Scientist: The target is a bacterial Pleckstrin homology domain-containing protein from Nocardia, possibly a single domain of it, and the binder is a nanobody.

Target sequence: MVEIEVTGTTVTVQVVGGHRLLSLRERLTFDLRDIAAVGPASVDLRPPWVRAPGTFFPGVIAAGTFRGKGRKEFWDTRFDGSAVQIELTGGEFTRLVVDVDEPDSTLRALRRAAAA

Starting nanobody: QVQLVETGGGLVQPGGSLRLSCTASGFTVSDYDMRWVRQAPGKGLEWLSGIESESGEIAYADSVKGRFTISRDNAKNTLYLQMNSLQPDDTAVYFCAAAEVEETEGGWWFFFHQYWGQGTQVTVSS

Where do they meet?

Colleague: Every structure and binding effect here is computed, not measured. The site combines an exposed stretch of target strand, A36 to P40, with a helix bearing R108, R111 and R112, followed by A114 to A116. The binder's D33, E52 and E57 pair with the arginines, while its aromatic CDR3 residues, W108 to F111, lie along the strand. Numbering is sequential along each chain, with no antibody scheme.

Scientist: What does A99R do in the binder's CDR3?

Colleague: Predicted binding is stronger, making this variant the current lead. Alanine has no stable contact, whereas arginine reaches the backbone of target I35 and donates a hydrogen bond, which plausibly explains the gain. Binder R35 also picks up target A116, although binder W47 lets go of target R112.

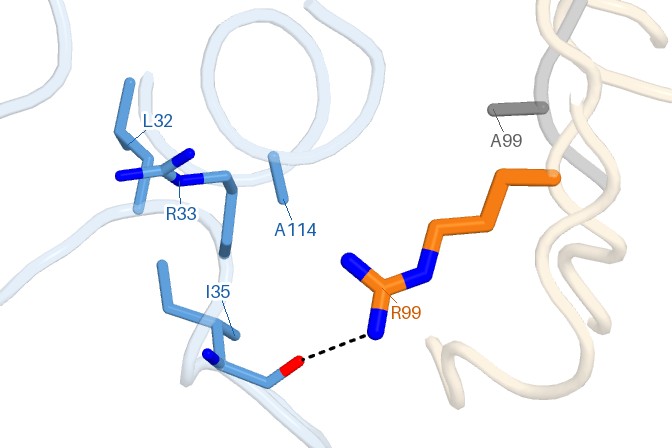
A99R near target I35 and A114, with the old side chain gray, the new one orange and target residues blue. Only one of the repeated predictions is pictured each time, with dashes for its possible hydrogen bonds; a bond that most other predictions lack is treated as absent in the text.

Scientist: How about D33W in CDR1 with R99W?

Colleague: Predicted binding is weaker, so the current lead stands. The tryptophans rest against the target helix, but the salt bridge to target R111 and the hydrogen bond to I35 disappear. Added bulk seems a poor exchange for those polar contacts.

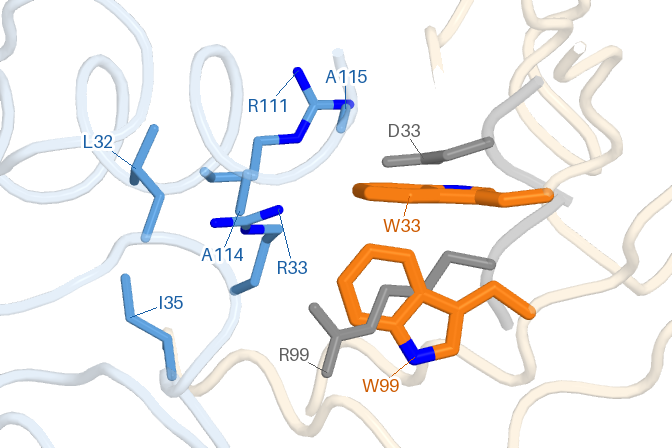
D33W and R99W beside target I35, R111, A114 and A115.

Scientist: And E52A in CDR2 with G107D in CDR3?

Colleague: That pair makes predicted binding far weaker and is dropped. In the current lead, E52 bridges to target R108 and R112, and G107 grazes V38 to P40 and L107. The variant cannot be placed reliably, so lost charge pairing and crowding at the glycine are only possibilities.

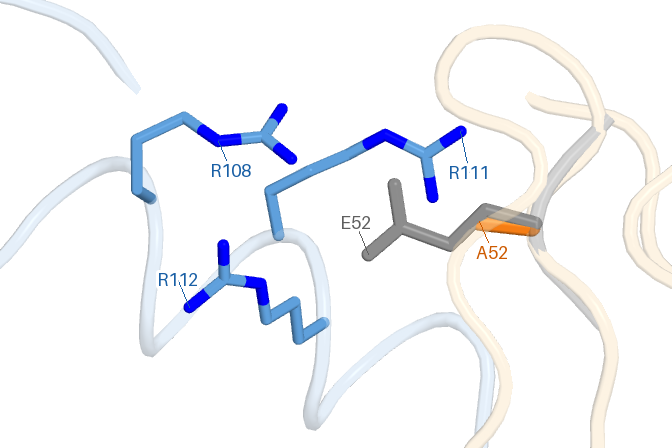
E52A laid onto the earlier pose, with target R108, R111 and R112.

Scientist: What comes of E54G in CDR2 with R99K?

Colleague: Stronger predicted binding, and both replacements enter the current lead. Position 54 has no lasting target contact before or after. Lysine gives up the hydrogen bond to target I35 and lies against A115 instead. These contacts do not explain the gain, and neither replacement can be credited alone.

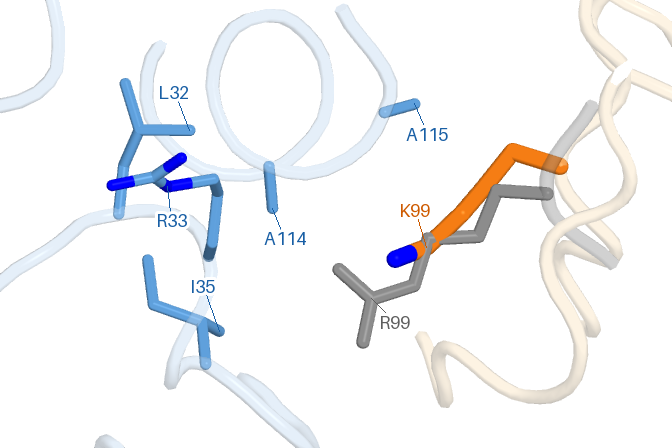
R99K with target I35, A114 and A115.

Scientist: What about A59T, also in CDR2?

Colleague: Predicted binding is essentially unchanged, so A59 stays. Alanine makes no consistent contact in the current lead, and threonine only brushes target R112, apparently too lightly to matter.

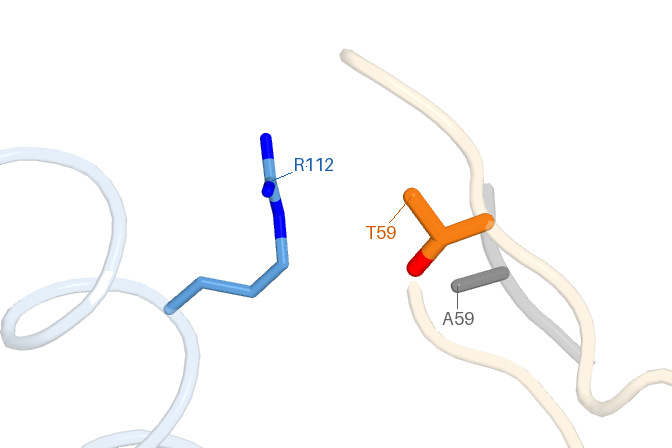
A59T beside target R112.

Scientist: How does K99M fare?

Colleague: It weakens predicted binding, and lysine is kept. Methionine sits against target A115 just as lysine does, which suggests that the charged tip contributes something a neutral chain of similar length cannot. Binder D33 also loses target A115, and binder R35 loses its hold on A116, despite new contacts with the target arginines elsewhere.

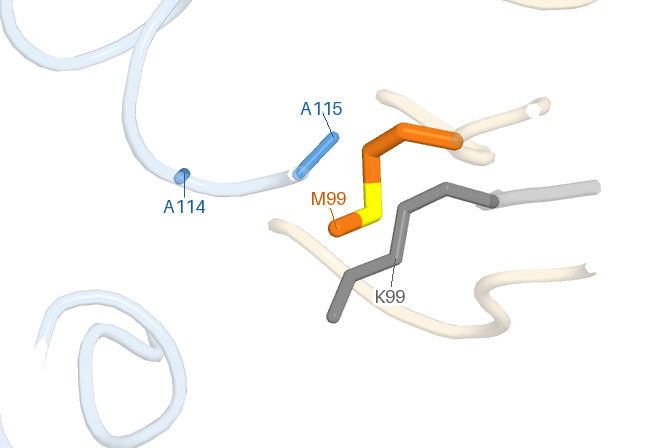
K99M next to target A114 and A115.

Scientist: Suppose R35F in CDR1 comes with W109Y in CDR3?

Colleague: Then predicted binding is much weaker, and neither is retained. In the current lead, R35 hydrogen-bonds to the backbone of target A116, while W109 spans strand and helix, touching V38, L107, R108 and R111. Phenylalanine cannot donate that bond and tyrosine has a smaller ring, but without a trustworthy pose the cause stays open.

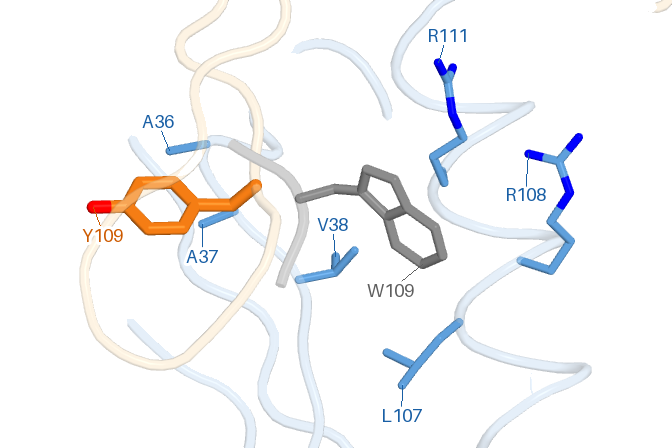
W109Y laid onto the earlier pose, with target V38, L107, R108 and R111.

Scientist: And S55A in CDR2 with F111Y in CDR3?

Colleague: Far weaker predicted binding leaves the current lead in place. Binder S55 has no regular target partner, but F111 nestles among target I35 to V38, R111 and A114, with a backbone hydrogen bond to A36. An added hydroxyl may fit badly in that largely nonpolar spot, though the variant's pose is uncertain and S55A could contribute.

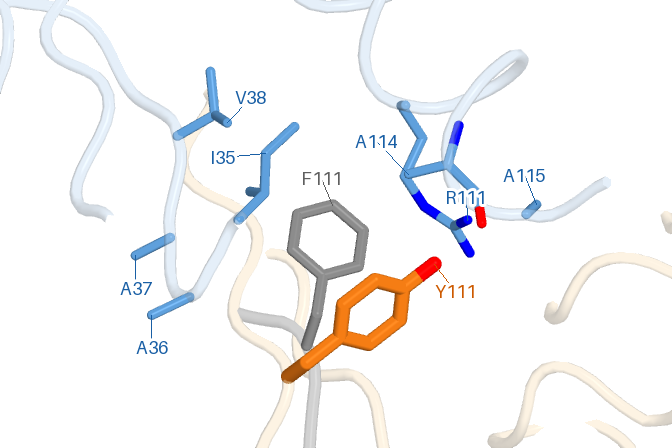
F111Y among target I35 to V38, R111 and A114.

Scientist: What happens with F110H and F111H?

Colleague: Binding is predicted to be much weaker, so both phenylalanines stay. Binder F110 normally covers target A37, beside the patch that its neighbour fills. Smaller, more polar histidines probably cover this surface less well, but no dependable structure emerges to confirm that.

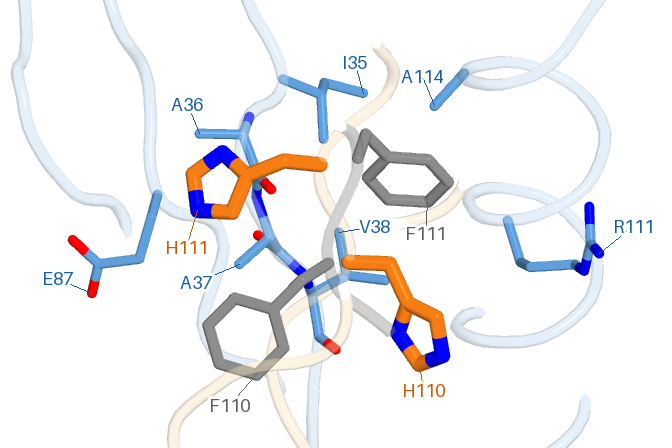
F110H and F111H laid onto the earlier pose, with target I35 to V38, E87 and R111.

Scientist: What about K99R with W108M, both in CDR3?

Colleague: Predicted binding is far stronger, and this becomes the current lead. Arginine recovers the hydrogen bond to target I35. Methionine keeps tryptophan's contacts with target V38, G39 and Q85 while shedding A37 and P40, so a flexible chain may settle more easily on these strands. Binder S53 gains a hydrogen bond to target R111 as binder E52 loses its salt bridge there. The gain belongs to the pair of replacements.

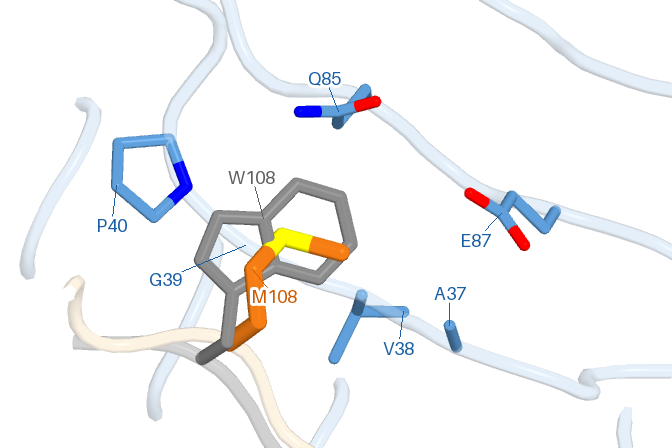
W108M against target A37 to P40, Q85 and E87.

Scientist: How do M108Y and W109Y compare with that?

Colleague: They give far weaker predicted binding and are set aside. Y108 adds target A37, Y109 keeps tryptophan's partners, and new salt bridges even form to target R111. The contacts therefore offer no clear reason, though the rings may fit less snugly.

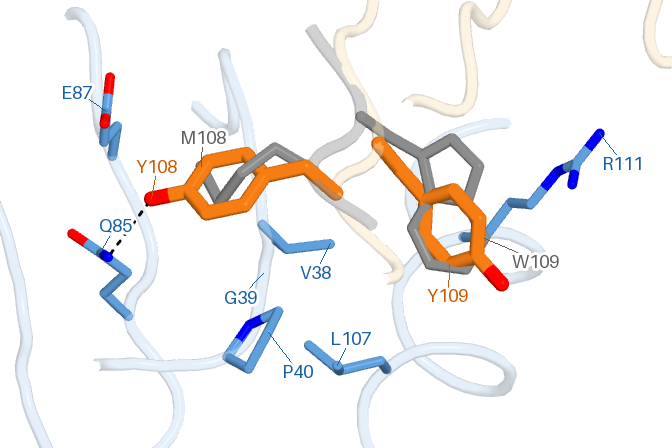
M108Y and W109Y with target V38, G39, Q85, L107 and R111.

Scientist: And S53D in CDR2 with F110L?

Colleague: Predicted binding weakens sharply, so the current lead holds. Aspartate turns a hydrogen bond with target R111 into a salt bridge, but leucine only skims A36 and A37, where phenylalanine rests firmly on A37. Lost packing may outweigh the new charge pair, or another acid beside binder E52 may itself be costly.

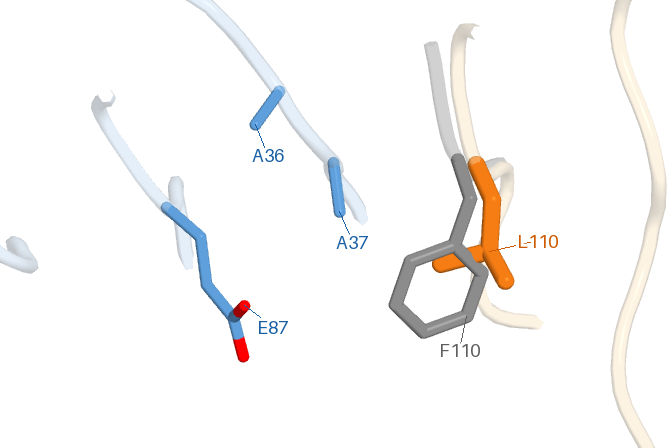
F110L near target A36, A37 and E87.

Scientist: What does E52Y do alone?

Colleague: It makes predicted binding much weaker, and glutamate stays. Tyrosine still leans on target R111 but loses the salt bridge to R108 and the contact with A115. Binder E57 also loses its bridge to target R112. The likely lesson is that this arginine cluster needs an opposite charge more than an aromatic surface.

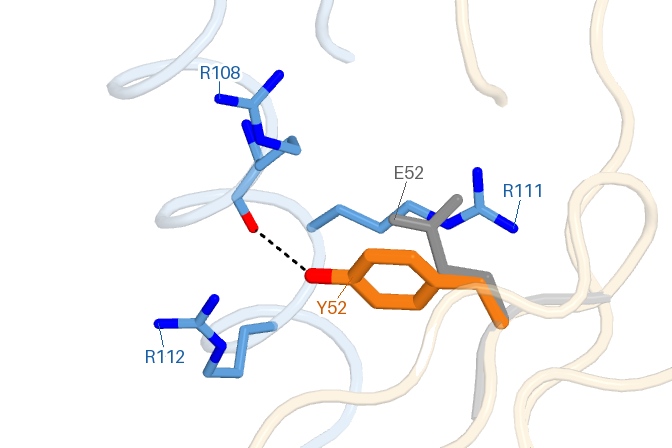
E52Y with target R108, R111 and R112, the old binder laid onto the new pose.

Scientist: What if M108W accompanies W109Y?

Colleague: Predicted binding is far weaker, and the pair is not kept. W108 reaches target A37 and E87 in addition to methionine's partners, and Y109 preserves the backbone hydrogen bond to V38. Touching more residues evidently need not mean a better fit, and the contacts leave the loss unexplained.

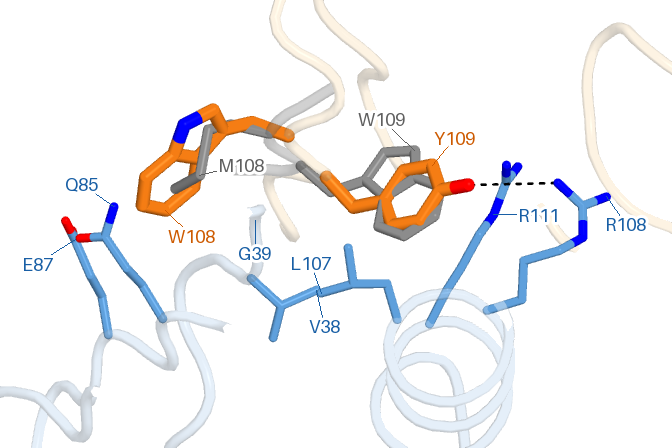
M108W and W109Y with target V38, Q85, E87, L107 and R111.

Scientist: How about G106V in CDR3?

Colleague: The variant has much weaker predicted binding, so glycine remains. Either residue makes only a glancing contact with target P40, which does not account for the change. Glycine may allow a loop shape that branched valine resists.

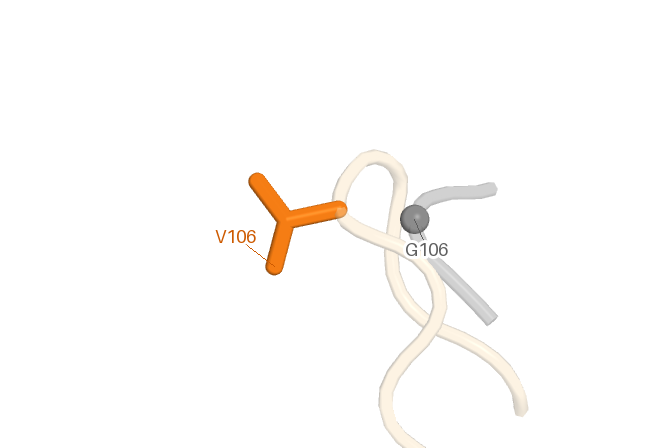
G106V, with no target residue close enough to be drawn.

Scientist: And M108W with W109F?

Colleague: Compared with the current lead, predicted binding is far weaker, and neither is adopted. W108 adds target A37 and P40, while F109 keeps the old contacts and adds R108. No missing contact at either position explains it, but a single ring may fill the space between strand and helix less fully than tryptophan. Losing methionine could matter as much.

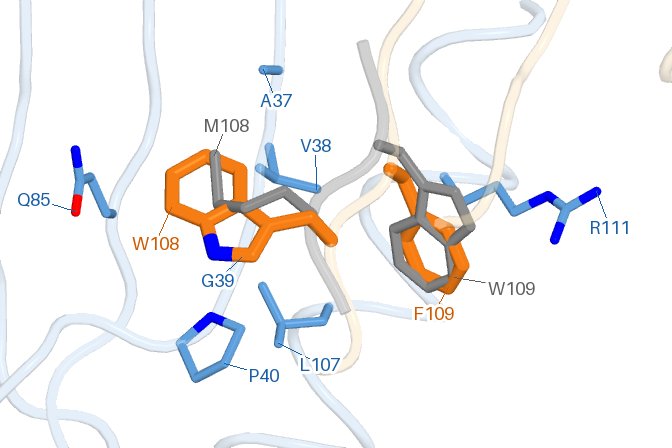
M108W and W109F with target A37 to P40, Q85, L107 and R111.

Scientist: Which design ranks best overall?

Colleague: The one carrying E54G, A99R and W108M, whose predicted binding is far stronger than the start's and whose interface is confidently modelled.

Its sequence: QVQLVETGGGLVQPGGSLRLSCTASGFTVSDYDMRWVRQAPGKGLEWLSGIESGSGEIAYADSVKGRFTISRDNAKNTLYLQMNSLQPDDTAVYFCAAREVEETEGGMWFFFHQYWGQGTQVTVSS

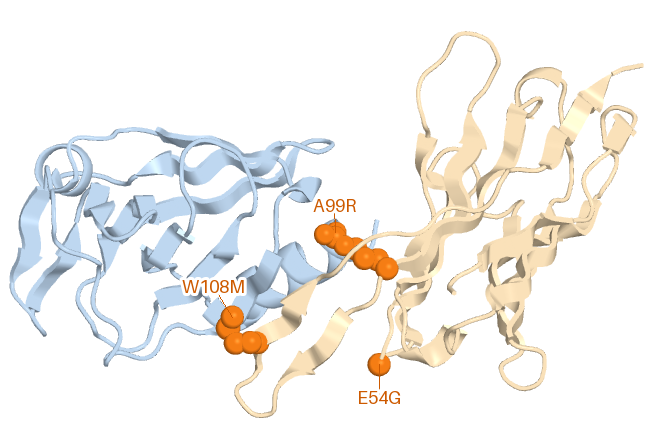
The whole final complex, target pale blue and binder pale orange, with side chains that differ from the start as orange spheres.

Scientist: So what does this target want from a binder?

Colleague: The predictions favor acids at binder positions 33, 52 and 57, facing the helix's arginines, with the most direct evidence for E52. They favor a long, positively charged side chain at 99, and the best design uses both R99 and R35 to hydrogen-bond to the target backbone.

Along the strand, they favor binder M108, W109, F110 and F111, which combine nonpolar packing with backbone hydrogen bonds to target V38 and A36. Those four are only changed in paired replacements, so their individual shares are uncertain. The changes to avoid are tyrosine at 52, methionine at 99, valine at 106 and, more tentatively, smaller rings at 109 or departures from phenylalanine at 110 and 111.